# Design review: a minibinder against a bacterial ABM domain-containing protein

The starting design was a 70-residue minibinder of strands and helices, with no well-defined position on its target, a bacterial ABM domain-containing protein. Every structure and binding effect described here was computed, not measured.

Target sequence: MILVTGSAIARQDSIDEVRRLSLEHVQRSRAEPGCISHAVHVDCENPLKFVFIEQWADRAALLAHFAVPASRGFARALQALVSEPTTLEVYDAARMTGL

Starting design: MKTETLEFEGKTFTFTYDEAKRRITVTHDGKRAAFVVLGDEVALLEAEIDVEDDPDLIEAMKEKAKELIR

Co-folded model of the target and the binder:
Amino acid sequence: MILVTGSAIARQDSIDEVRRLSLEHVQRSRAEPGCISHAVHVDCENPLKFVFIEQWADRAALLAHFAVPASRGFARALQALVSEPTTLEVYDAARMTGL
Amino acid sequence: MKTETLEFEGKTFTFTYDEAKRRITVTHDGKRAAFVVLGDEVALLEAEIDVEDDPDLIEAMKEKAKELIR
Repeated sequence: MILVTGSAIARQDSIDEVRRLSLEHVQRSRAEPGCISHAVHVDCENPLKFVFIEQWADRAALLAHFAVPASRGFARALQALVSEPTTLEVYDAARMTGL
Repeated sequence: MKTETLEFEGKTFTFTYDEAKRRITVTHDGKRAAFVVLGDEVALLEAEIDVEDDPDLIEAMKEKAKELIR
């Protein structure tokens, strides 16, 4: 399973557009093959910071997601709306068992 | 950190691989692009460089990025 964390820090005048585009992106991404979950959150300590938490079945699913034209369009549109470069971290992860 | 260059149609693109973040940053003429590294594969994440209009440049950049992670 692939865990992805990302962040986008909106300019103050771009908050509503970043929220709108982010919601469209995560909602569209949830229908993609191999998407386990895709959600966006606002950081409680920084209302300009949007945090993305994603789970993908495997690397192939995540690579296909990066190739989706609408996903690339979203990434490109964000560049004009953020105050600093977006971040992305990718992990090969497994759910712990043996509670 | 690992740094290399790509020469393409008279332009020089600088590739910097951050192994800890699994990310390759590409710069040219003050503009940037980024690849994410997934095992032995790379994917274009974002670009200020006008790569969307030049499929030969996209392919050349992907090939250079794959060399960096080997």

All edits were made to the binder, and each mutant was compared with the parent sequence, meaning the best design up to that point.

## 1. R23→F/E41→D/L44→A

R23→F/E41→D/L44→A probably impaired binding. The edits removed a positive charge from strand 3 and shortened two side chains on strand 5. Neither parent nor mutant could be placed reliably on the target, so no contact explained the decline.

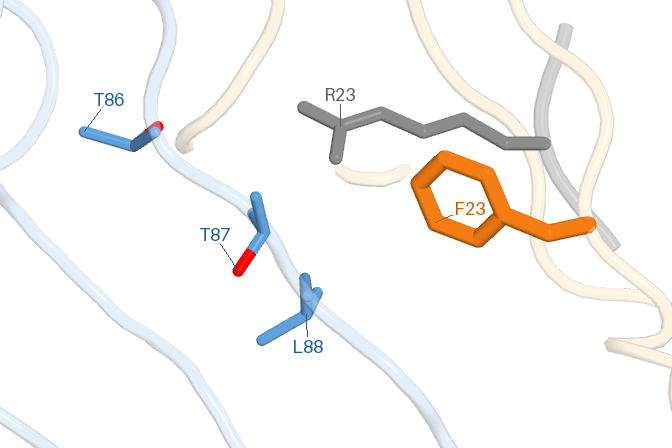
R23→F near target T86, T87 and L88, with the old side chain in gray, the new one in orange and target residues in blue. Throughout, dashed lines are the polar contacts of just the one model drawn; the text goes by what most predictions agree on, which may be fewer bonds.

## 2. E41→K

For E41→K, the predicted verdict was an impaired binder. Reversing this charge on strand 5 left the binding mode unresolved.

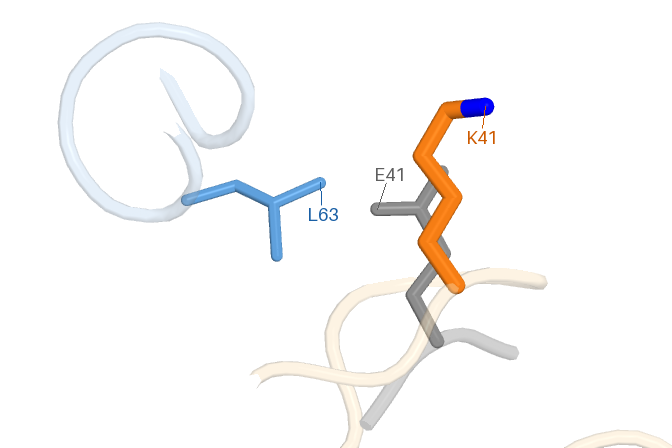
E41→K with target L63.

## 3. R32→Q/A47→V

According to the prediction, R32→Q/A47→V bound worse than the parent sequence. Strand 4 lost a charge and strand 5 gained a branched side chain, but no dependable interface emerged.

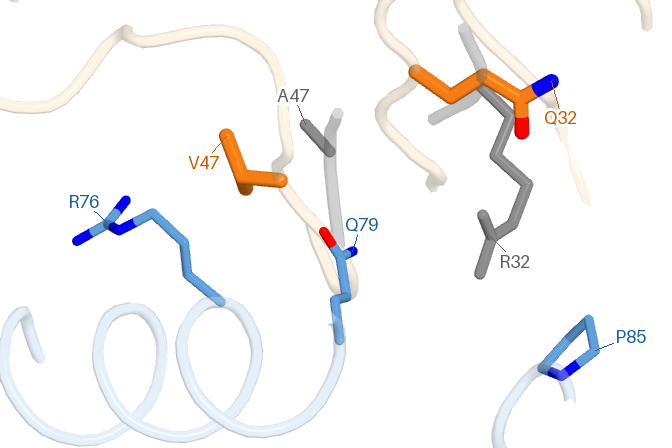
A47→V and R32→Q with target R76, Q79 and P85.

## 4. R23→L/E41→D/E48→L

With R23→L/E41→D/E48→L, computed affinity fell below that of the parent sequence. Leucines replaced charged residues on strand 3 and in a loop, and an acid on strand 5 was shortened. The added hydrophobic surface did not settle the binder's placement.

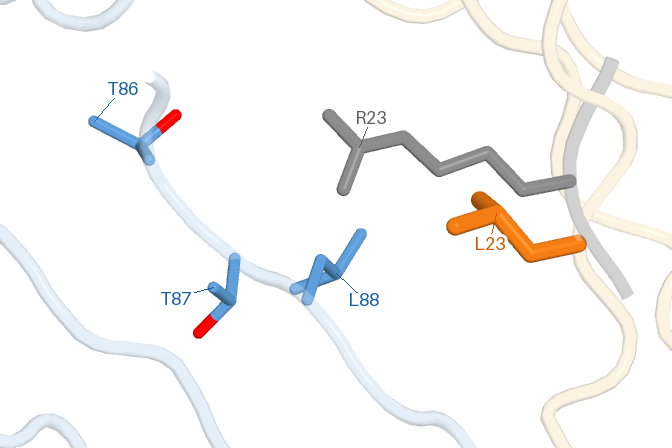
R23→L with target T86, T87 and L88.

## 5. V36→I

Checked in silico, V36→I looked like a wash. An extra methyl group on strand 4 left the docking uncertain, and the edit was not kept.

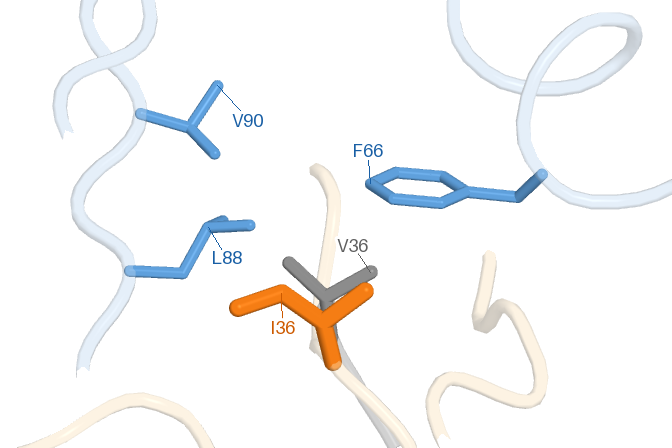
V36→I with target F66, L88 and V90.

## 6. R23→L

R23→L alone was predicted to impair binding. This isolated a preference for arginine over leucine at this strand 3 position, though without a reliable complex the reason stayed unclear. The starting design remained the parent sequence.

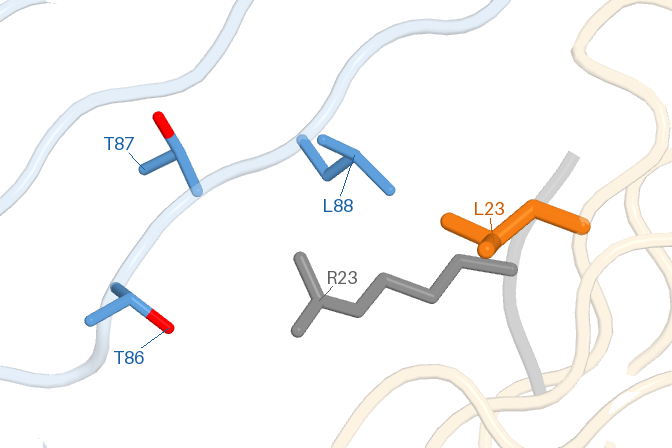
R23→L beside target T86, T87 and L88.

## 7. E46→W

The computed verdict on E46→W was a greatly improved binder. The design now sat in a defined position, with W46 on strand 5 lying against target helix residues A75, R76 and Q79.

A broad indole ring can cover an alanine and the aliphatic stems of arginine and glutamine, which plausibly supplied an anchor. Glutamate had not done so, despite its charge complementing target R76. The edit was carried forward.

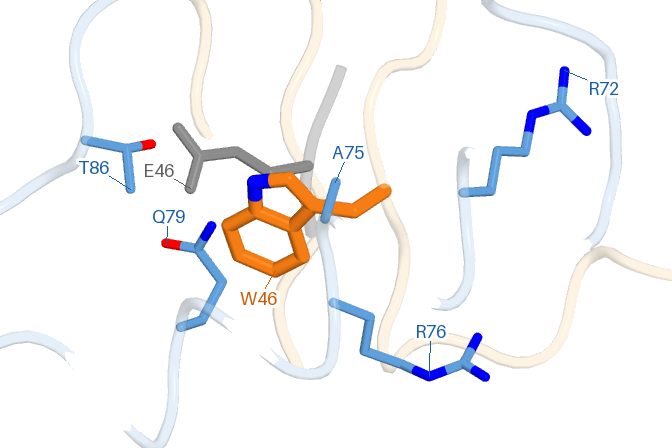
E46→W with target R72, A75, R76, Q79 and T86.

## 8. L44→F/L45→R/E52→R

In the prediction, L44→F/L45→R/E52→R bound far worse than the parent sequence. On strand 5, position 44 still met target R72 and position 45 still met target F66, but that aromatic ring now faced a charged residue in place of leucine. In helix 1, E52 had only grazed target R76, whereas R52 brought a like charge near it.

Either mismatch could have contributed, and the edits were not separated. New contacts from binder R23 to the target T86 backbone and from binder V36 to target L88 did not compensate.

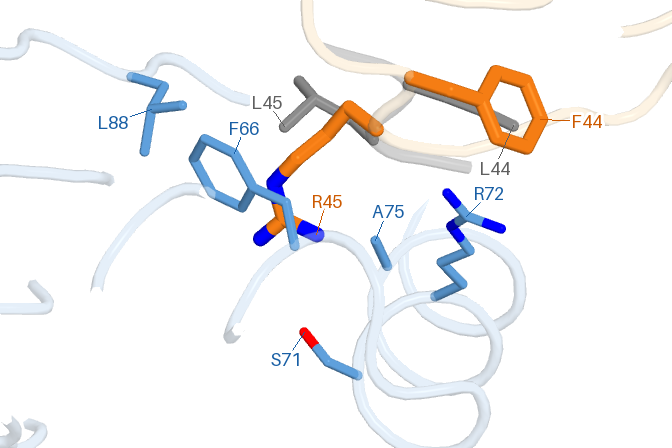
L45→R and L44→F with target F66, S71, R72, A75 and L88.

## 9. W46→Q

With W46→Q, predicted affinity dropped sharply. The packing against target A75, R76 and Q79 disappeared, along with any clear placement of the binder. Since neutral glutamine failed to anchor it, as glutamate had, the benefit of tryptophan probably came from its large ring and not merely from removing a charge.

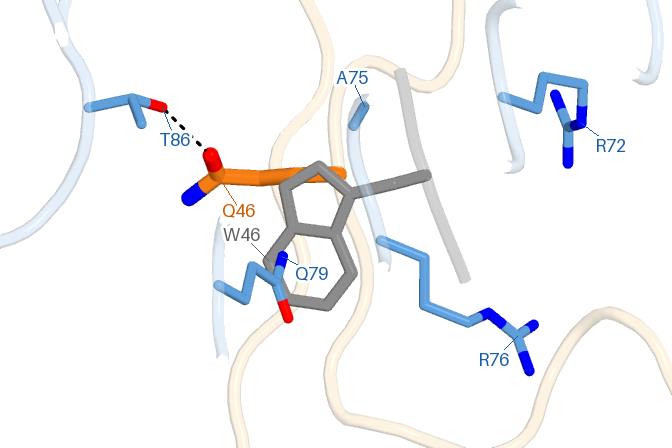
W46→Q with target R72, A75, R76, Q79 and T86.

## 10. I58→R/K62→A/L68→V

Checked computationally, I58→R/K62→A/L68→V looked like an upgrade. None of these helix 2 positions had made a lasting contact with the target, and A62 and V68 still made none. R58 came close to target R72, a like-charge pairing that would ordinarily be unfavorable. The contacts did not explain the gain, and all three edits were carried forward together.

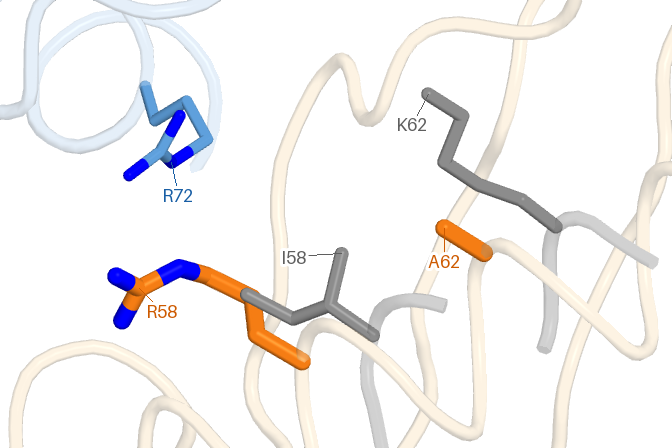
I58→R and K62→A with target R72.

## 11. A43→I

A43→I probably weakened binding, judging by the calculation. On strand 5, A43 had rested against target F66, and isoleucine reached target L63 as well. The wider contact brought no benefit, suggesting that a bulky, branched side chain crowded a spot where alanine already fitted.

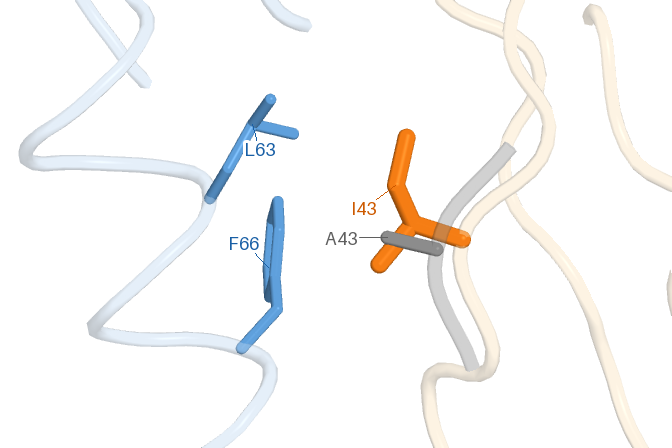
A43→I with target L63 and F66.

## 12. D40→E/A47→G

For D40→E/A47→G, the modelled verdict was a severely impaired binder. Loop residue D40 had formed a salt bridge with target R59, but the longer glutamate held no stable contact despite its identical charge. Position 47 only brushed target R76 before and after, although glycine may have loosened strand 5. The lost bridge, the added flexibility or both could have been responsible.

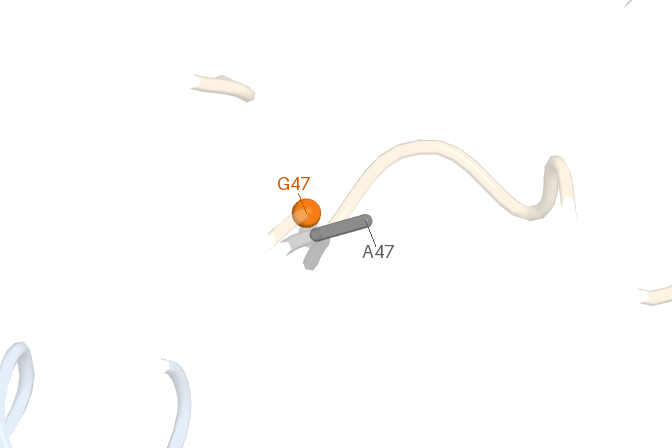
A47→G, with no target residue near enough to be drawn.

## 13. L38→W/E41→D

According to the prediction, L38→W/E41→D bound worse than the parent sequence. On strand 4, L38 had touched target V90 and made a backbone hydrogen bond to target R59. Tryptophan spread across target R59, L62, L63 and V90, but lost that bond.

Binder D41 kept its position's packing against target R59 and added a salt bridge, while binder V36 gained target L88. More contacts thus accompanied a poorer result, perhaps because the large ring disturbed the local fit.

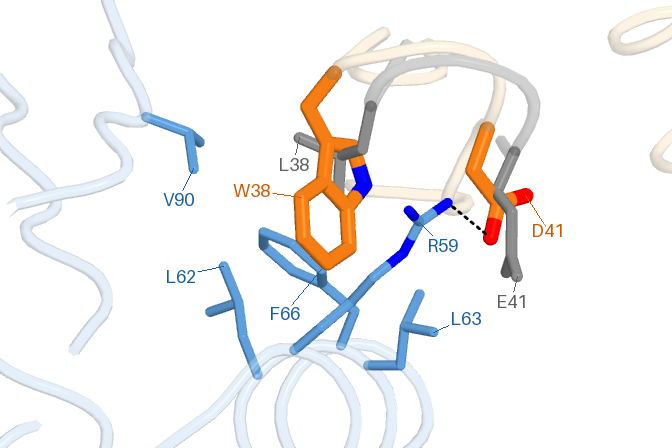
L38→W and E41→D with target R59, L62, L63, F66 and V90.

## 14. E59→A

With E59→A, predicted affinity stayed about level with the parent sequence. This position on the binder's helix 2 did not steadily engage the target with either side chain. Binder R23 gained a hydrogen bond to the target L88 backbone without evident benefit, and the edit was not kept.

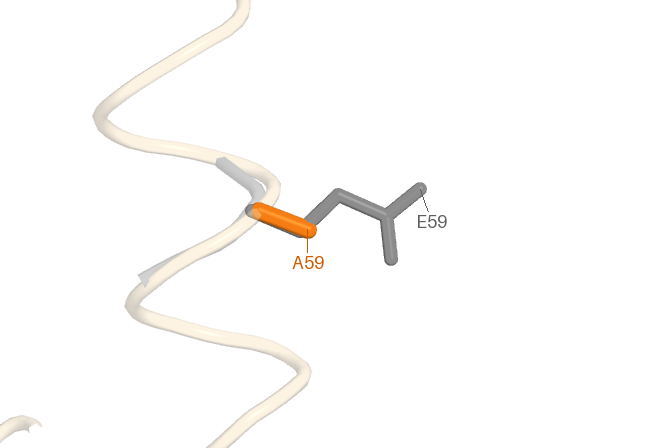
E59→A, with no target residue within drawing range.

## 15. D40→Y/L44→W/W46→N

In silico, D40→Y/L44→W/W46→N looked like a major downgrade. The edits replaced the binder's partners for target R59, target R72 and the patch around target R76, and the design no longer docked convincingly. Losing W46 was a likely cause, given the result of W46→Q, though the other edits may have added to the damage.

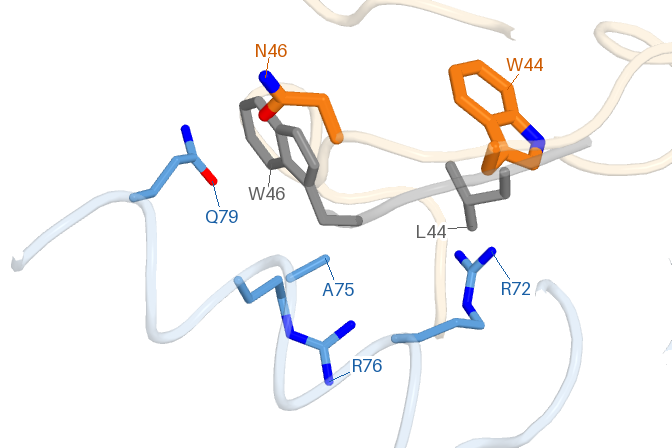
W46→N and L44→W with target R72, A75, R76 and Q79.

## 16. T25→V/A34→Q

T25→V/A34→Q was predicted to improve binding. These positions, on strands 3 and 4, made no persistent target contact before or after, but binder L38 gained packing against target F66. Valine suits a strand, so the effect may have been an indirect adjustment of the sheet. Neither edit was tested alone, and both were carried forward.

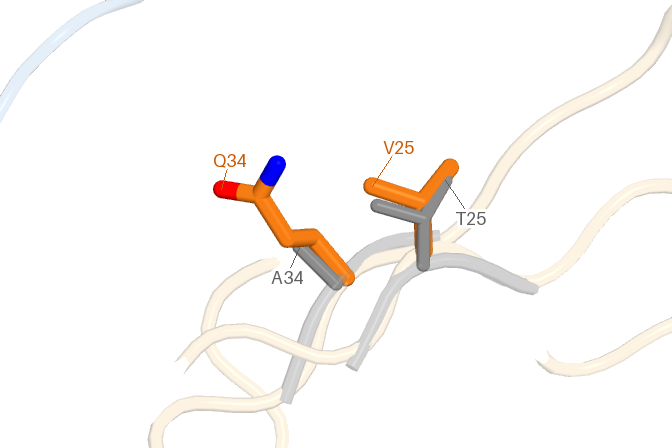
T25→V and A34→Q, with no target residue close enough to show.

## 17. L38→Y/A47→V

The predicted verdict on L38→Y/A47→V was a much poorer binder. L38 had nestled against target L63, F66 and V90; tyrosine kept only V90 of these and leaned on target R59. Position 47 retained its backbone hydrogen bond to target R76, and binder V36 picked up target L88.

Lost hydrophobic packing offered one explanation. However, A47→V had also appeared in an earlier unfavorable mutant and could not be cleared.

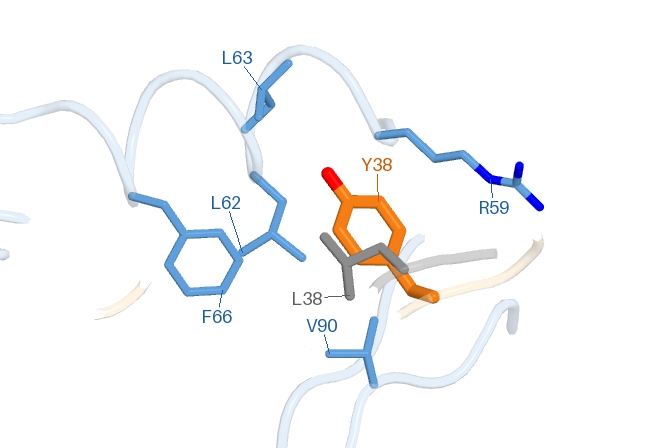
L38→Y with target R59, L62, L63, F66 and V90.

## The resulting design and the target's preferences

The best design was mutant 16, which carried T25→V/A34→Q/E46→W/I58→R/K62→A/L68→V relative to the start. It was predicted to bind far better than the starting design, through a confidently modelled interface.

Final sequence: MKTETLEFEGKTFTFTYDEAKRRIVVTHDGKRAQFVVLGDEVALLWAEIDVEDDPDLREAMAEKAKEVIR

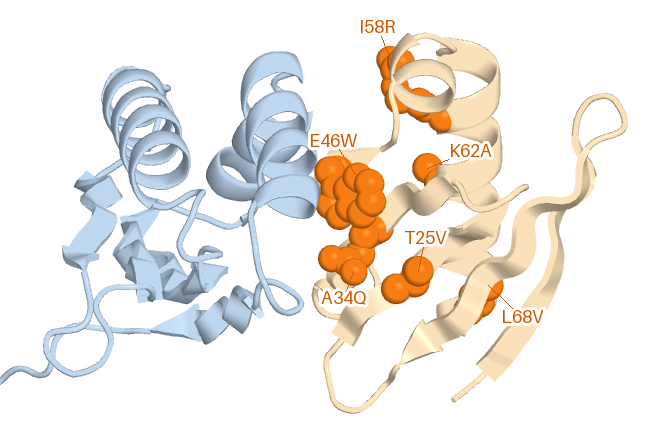
The final complex, with the target in pale blue, the binder in pale orange and side chains that differ from the start as orange spheres.

Above all, the predictions favored tryptophan at binder position 46, against target A75, R76 and Q79. They also favored modest aliphatic side chains around target F66, supplied by binder V36, L38, A43 and L45, with L38 extending to target L63 and V90. Nearby, binder L44 lay against target R72.

Polar contacts completed the modelled interface. Binder D40 and E52 formed salt bridges with target R59 and R72, respectively, and binder A47 made a backbone hydrogen bond to target R76. Binder R23 packed against target L88 and hydrogen-bonded to its backbone. The retained edits in helix 2 and in strands 3 and 4 were supported only as groups.

Single edits argued against glutamate or glutamine at binder position 46, isoleucine at 43 and, in the starting design, leucine at 23 or lysine at 41. Combined edits cautioned, less directly, against aromatics at 38, replacing D40, glycine or valine at 47, and arginine at 45 or 52. Overall, the predictions favored one large aromatic anchor, compact hydrophobic packing beside it, and acids of suitable reach facing the target's arginines.